Sequence variants of a nanobody designed against PemK

The target is the growth inhibitor PemK from Flavobacteriaceae: MAFQRGDIVMVYFDLPYSETNDSHPAIIISNEDVYEEDGLYICVMMTSSTNNDKYSFIVTDDMLVKKNNKPFSQVRCHLISNIEHDAIKSGCVNSMKSTSVDRLVARISTVVLS

The starting nanobody, numbered sequentially along its chain, is: QWQLVESGGGLVQAGGSLRLSCTASGFTTPMEETAWYRQTAGNEREWVAFIDSDGDTNYAKSVKGRFTISRDNAKNTVYLQMNSLKPEDTAVYYCATAFIDLEEDNAKVYWGQGTPVTVSS

Structure prediction before any mutation:
């Protein structure tokens, strides 16, 4: 099944046969139609860095479907990519609640796409 | 002017207890989440404990069962009760707290200046 808007996934940047794969967390912000029609997801990169700037959207535990033990991850609002399904390392590791994704998208619109 | 101030650190013998406080003032919204970190010389800050806006908590393995985080919303204060202290708990303890920034419709994370804890053997 396709991943959904709000899903947090690990994305590969290296070839799949390497034992040392670099993957990074990203959140899917595109709707189902993007995947159904083009086979792609639009995602925004996440980091555990504690630096704040205007591109930071801080992810709090109440934004997540599954509570976790990681304080204060952030979405890097300007680090937007498209990816194919096979660039995703494994299944969804968590999801952001839809109202929180709405706020993230509004933030991206304000600080990146305005 | 916002402030986020840790207090309650000091010198304690192994097996003893301390209660750290992290008090926020000058913020226009409630504390959303608070985490305690600690840092020893030459090392990166290590996460210790976490409390979310619903009051749910989580702890690092090294402190689970010995440390308890709690919040008093009326005082805008988060506490870290540290029991059964060990010499390896010696560190500077920092609180980090998320607040909603109403103008940016986003949370921001603020850090205190830290409170030193020394546990002697």
């Amino acid at each position: 099944m396709a991943f959904q808007r709000g899903d947090i996934v690990m994305v590969y940047f290296d070839l799949p046969y390497s034992e040392t794969n670099d993957s990074h967390p990203a959140i899917i912000i595109s709707n189902e139609d993007v995947y159904e029609e083009d086979g792609l997801y639009i995602c925004v990169m996440m980091t555990s860095s504690t630096n704040n700037d205007k591109y930071s959207f801080i992810v709090t535990d109440d934004m997540l479907v599954k509570k976790n033990n990681k304080p204060f991850s952030q979405v890097r609002c300007h680090l937007i990519s498209n990816i194919e399904h096979d660039a995703i390392k494994s299944g969804c590791v968590n999801s952001m609640k839809s109202t929180s994704v709405d706020r993230l998208v509004a933030r991206i619109s304000t600080v990146v796409l305005s | 002017q916002w402030q986020l101030v840790e207090s309650g650190g000091g010198l304690v013998q192994a097996g003893g207890s301390l209660r750290l406080s992290c008090t926020a003032s000058g913020f226009t919204t409630p504390m959303e989440e608070t985490a305690w970190y600690r840092q020893t010389a030459g090392n990166e800050r290590e996460w210790v404990a976490f409390i979310d806006s619903d009051g749910d908590t989580n702890y690092a393995k090294s402190v689970k069962g010995r440390f308890t985080i709690s919040r008093d919303n009326a005082k805008n204060t988060v506490y870290l009760q540290m029991n059964s202290l060990k010499p390896e708990d010696t560190a500077v303890y920092y609180c980090a707290t998320a607040f909603i920034d109403l103008e940016e419709d986003n949370a921001k994370v603020y850090w205190g200046q830290g409170t030193p804890v020394t546990v002697s053997s």

All structures and binding effects here are computed rather than measured, and they may be mistaken.

The first mutant is N58Q+I100D+K108W. Binder N58, in CDR2, rests against target N69, while I100 and K108 in CDR3 have no lasting contact with the target. This variant is predicted to perform worse than the start, which remains the working design. The modelled complex is too uncertain to show contacts, and no single mutation can be blamed.

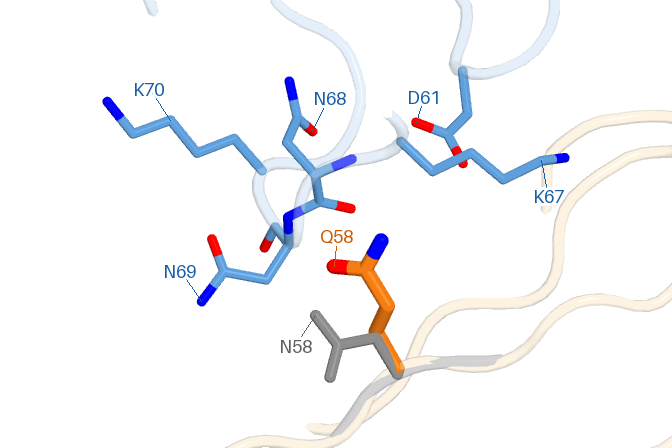
N58Q overlaid on the earlier pose near target D61, K67 and N69, with the old side chain gray, the new one orange and target residues blue. Only one of the repeated predictions is pictured each time, with dashes for its possible hydrogen bonds; the text follows the consensus of the predictions, so the two can differ.

Next is E32K+E33D in CDR1. Both glutamates sit near the target's acidic D62, and E33 also touches target T60 and F72 and hydrogen bonds to the backbone of target D61. Predicted target engagement is greatly improved, and both mutations are kept. K32 forms a salt bridge with target D62 and leans on T60. D33 keeps the backbone hydrogen bond, though it now lies near the charge of target D61. Turning repulsion into attraction probably helps, but this mutant cannot divide the credit.

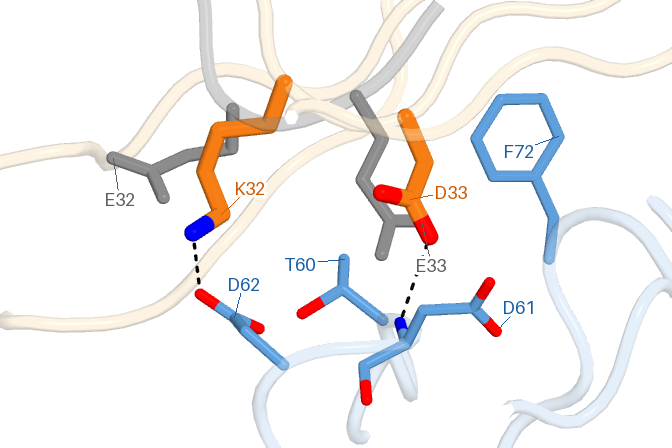
E32K+E33D beside target T60, D61, D62 and F72.

A107Y+V109Q changes CDR3, where A107 grazes target I58 and V109 lies against target I58 and F72. The computed outcome for binding is a decline, so neither is kept. Y107 reaches target M63 and R103, and Q109 retains the valine's contacts while adding a backbone hydrogen bond to target N52. However, binder A35 and Y37 lose target F72, and binder K32 loses target T60. The larger side chains may push the binder out of its fit elsewhere.

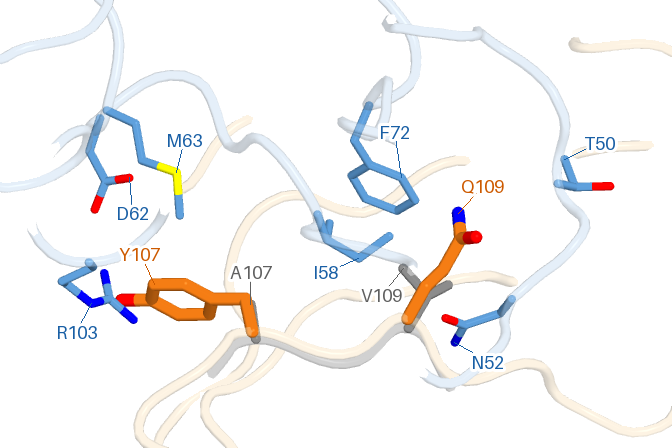
A107Y+V109Q among target N52, I58, M63, F72 and R103.

I100E replaces a CDR3 isoleucine that has no regular partner on the target. Modelled binding rises, and the mutation joins the working design. E100 makes a salt bridge with target R103, the likely source of the gain. Hydrogen bonds also appear from binder K32 to target T60, from binder N106 to the backbone of target S56, and from the backbone of binder V109 to target N52.

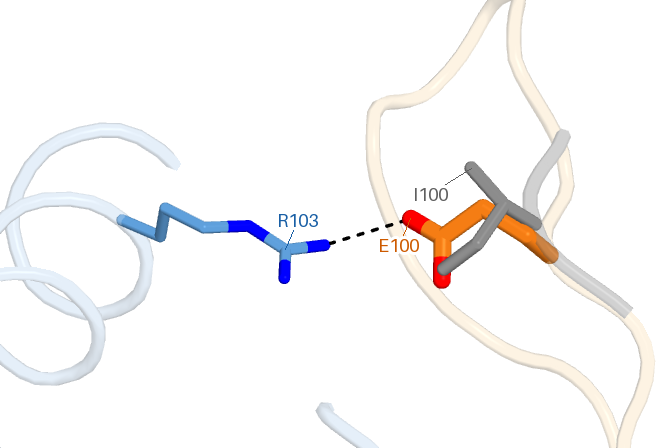
I100E beside target R103.

D33E lengthens the CDR1 aspartate that touches target T60 and bonds to the backbone of target D61. The variant is predicted to perform worse than the working design, so D33 stays. Glutamate adds contact with target F72 but remains near the charge of D61, and binder K32 loses its hydrogen bond to target T60. With charge unchanged, the shorter acid seems to fit better beside K32.

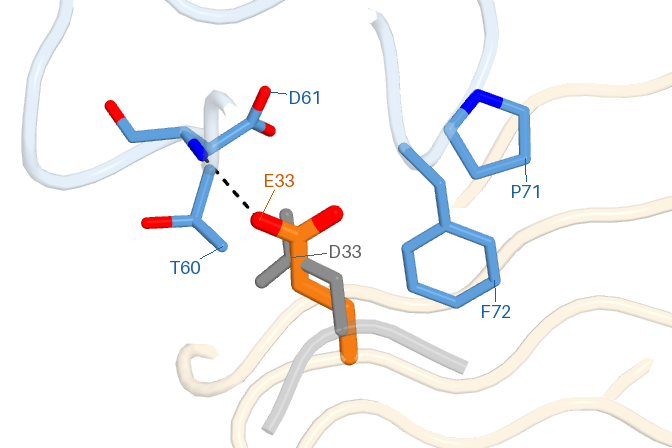
D33E with target T60, D61, P71 and F72.

A98L enlarges a CDR3 alanine that only brushes target T60 and F72. Computed target engagement is reduced, and alanine is retained. The leucine settles against target I58 and F72, but binder K32 loses both its packing and its hydrogen bond with target T60. Bulk here may cost CDR1 more than it gains locally.

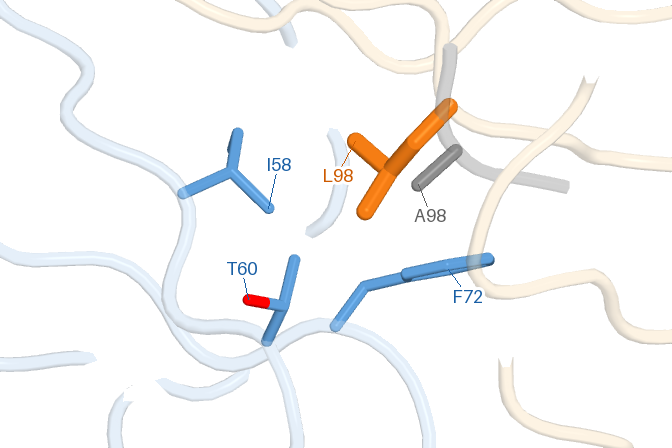
A98L with target I58, T60 and F72.

D105Q neutralizes a CDR3 residue that holds target R103 through a salt bridge and a backbone hydrogen bond. The predicted outcome is essentially no change, and D105 stays. Glutamine only skims target F57, R103 and A106, while binder E104 gains a backbone hydrogen bond to target R107 and binder A35 regains target F72. These gains may offset the loss.

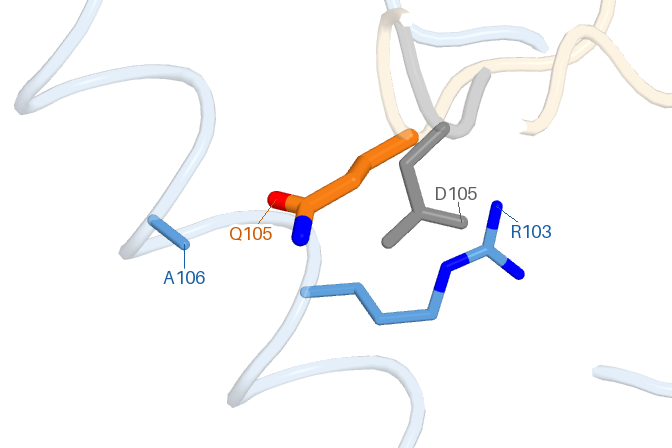
D105Q near target R103 and A106.

N106I alters a CDR3 asparagine that lies on target F57 and hydrogen bonds to the backbone of target S56. Binding rises in the prediction, and I106 is carried forward. It gives up that hydrogen bond but touches both F57 and R107 of the target. A nonpolar side chain plausibly suits the aromatic ring and the hydrocarbon stem of the arginine.

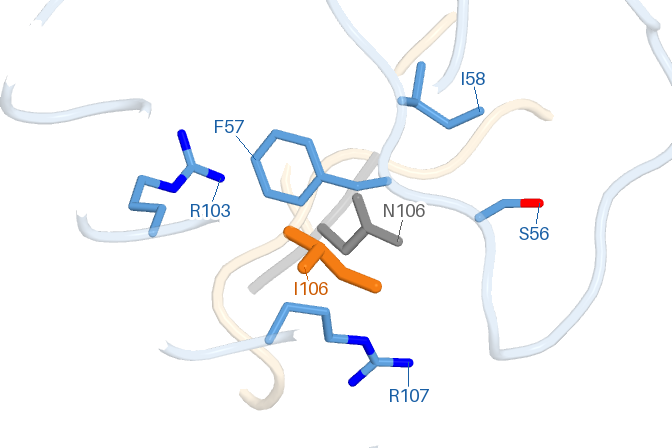
N106I among target S56, F57, I58, R103 and R107.

A35E+D52T+I106F involves all three CDRs. A35 contacts target P71, D52 touches target D61 and forms a salt bridge with target K67, and I106 meets target F57 and R107. The variant is expected to perform far worse than the working design and is dropped. No reliable docking emerges. A charge against proline, a lost salt bridge and an oversized ring are all possible causes.

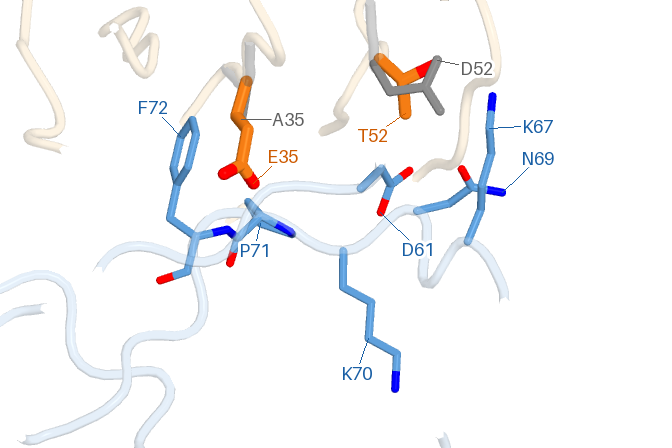
A35E and D52T overlaid on the earlier pose, with target D61, K67, P71 and F72.

N58L replaces the CDR2 asparagine that touches target N69 and bonds to its backbone. Modelled target engagement is comparable to the working design, which keeps N58. Leucine contacts target N68 instead, and binder F50 loses target N69 and K70. The contacts with target N69 appear dispensable.

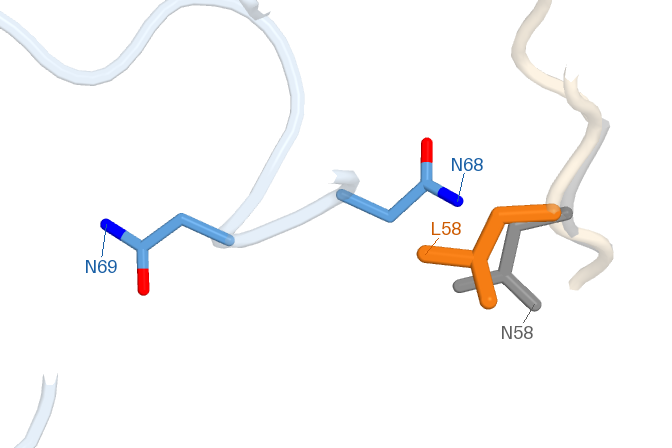
N58L beside target N68 and N69.

F50V+T97I+A107V combines changes in CDR2 and CDR3. F50 spreads across target D61, N69, K70 and P71, T97 grazes target F72, and A107 touches target I58. The computed outcome is an improvement, and all three are kept. V50 retains only target P71, I97 remains at the edge of target F72, and V107 reaches target M63 as well as I58. Valine may fill that hydrophobic patch without the bulk of the earlier tyrosine, but none of these mutations is tested alone.

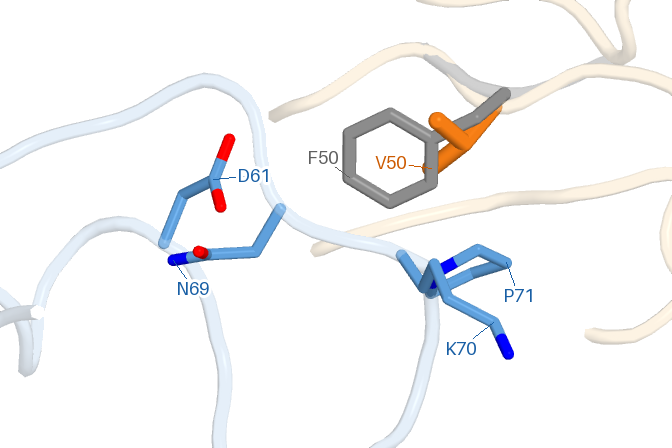
F50V with target D61, N69, K70 and P71.

A96D puts an acid at the base of CDR3, where alanine sits against target F72. Predicted binding drops sharply, and A96 stays. The binder adopts a different pose, with D96 forming a salt bridge to target K66. Burying a charge against phenylalanine is costly, which probably disfavors the original arrangement.

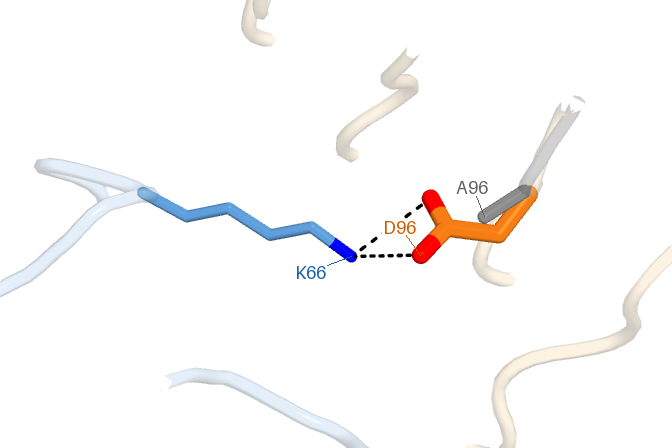
A96D near target K66, with the earlier binder overlaid on the new pose.

E104D shortens the CDR3 glutamate that forms a salt bridge with target R107. The variant is predicted to perform on par with the working design and is not adopted. Aspartate hardly reaches the arginine, suggesting that this salt bridge contributes little.

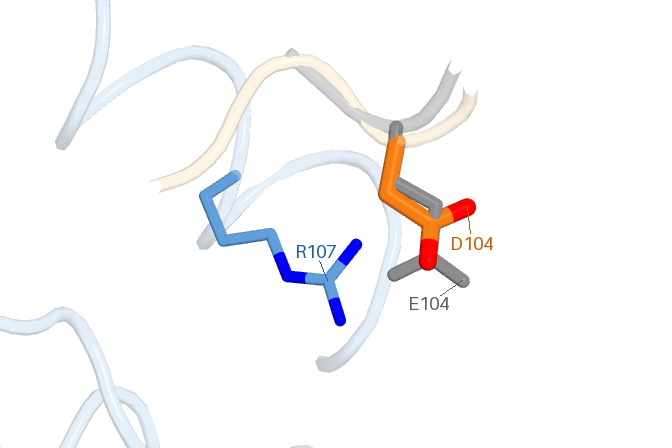
E104D beside target R107.

D105Q returns on the updated working design, where D105 still makes its salt bridge and backbone hydrogen bond with target R103. Computed target engagement is comparable, and D105 is retained. This time the backbone bond survives and only the salt bridge goes. Binder E100 also pairs with that arginine, which may make the charge redundant.

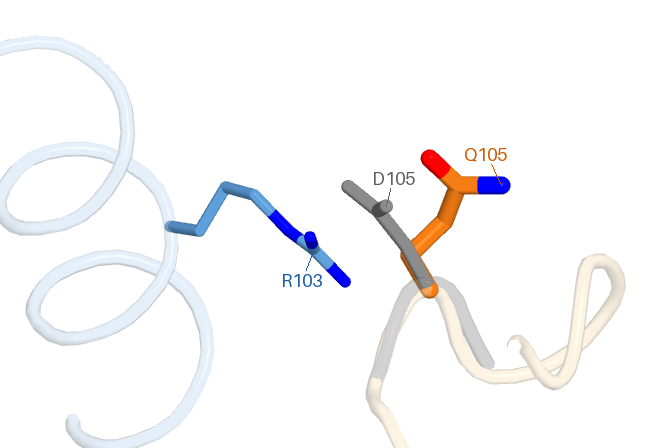
D105Q beside target R103.

D33W+A96E+I106Y changes CDR1 and CDR3. D33 contacts target T60, F72 and the D61 backbone, A96 touches target F72, and I106 rests on target R107. The predicted outcome is a steep decline, and the mutant is discarded. It cannot be placed on the target with confidence. An acid at binder position 96 is a suspect, given A96D, but either aromatic could also crowd the interface.

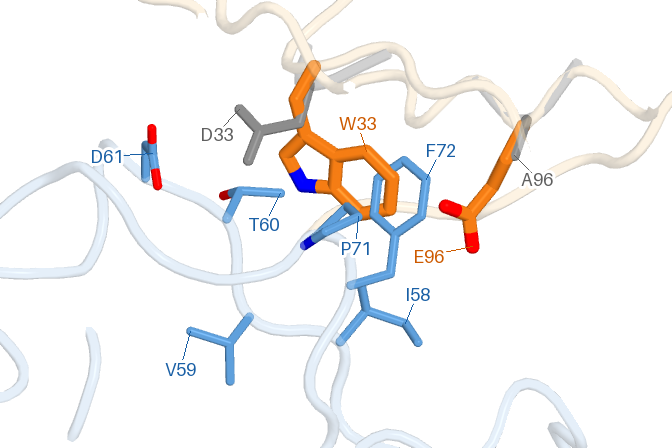
D33W and A96E overlaid on the earlier pose, with target I58, T60, D61, P71 and F72.

E104R reverses the charge of the CDR3 glutamate paired with target R107. Modelled binding holds steady, and E104 stays. The new arginine lies near the like charge of target R107, while binder I106 regains target F57. Together with E104D, this suggests a position where charge matters little.

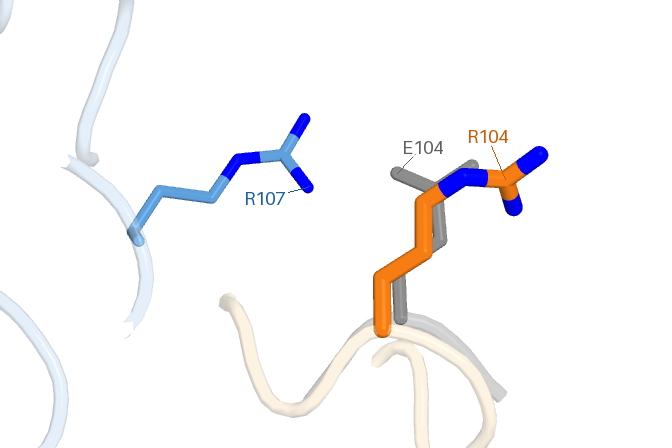
E104R beside target R107.

The best design overall carries E32K+E33D+F50V+T97I+I100E+N106I+A107V. It has a confidently modelled interface and is predicted to bind far better than the start.

Its sequence is: QWQLVESGGGLVQAGGSLRLSCTASGFTTPMKDTAWYRQTAGNEREWVAVIDSDGDTNYAKSVKGRFTISRDNAKNTVYLQMNSLKPEDTAVYYCAIAFEDLEEDIVKVYWGQGTPVTVSS

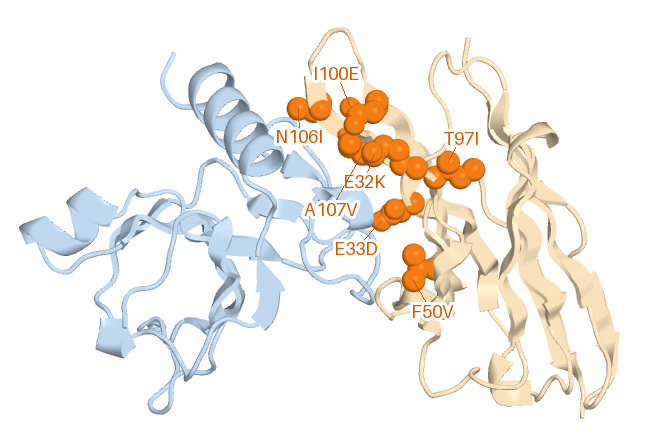
The final complex, with the target pale blue, the binder pale orange and side chains that differ from the start as orange spheres.

The predictions favor a binder that covers the target's P71 and F72 with uncharged side chains, here A35, Y37, W47, V50, A96, A98 and V109. Alanine is preferred over the alternatives tried at binder positions 96 and 98. Medium-sized hydrophobic residues suit the neighboring surface, with binder I106 against target R107 and binder V107 against target I58 and M63, although the evidence for V107 and V50 comes from a combined mutant.

Around this patch, the predictions favor lysine at binder position 32 facing target D62, a short aspartate at 33 bonding to the target's D61 backbone, and glutamate at 100 facing target R103. Binder D52, D54 and D56 surround target K67, though none is tested alone. Binder positions 58, 104 and 105 tolerate the changes tried. The things to avoid are an acid at binder position 96, against target F72, and extra bulk at 33 or 98 that gains local contact while loosening the hold of binder K32 on target T60.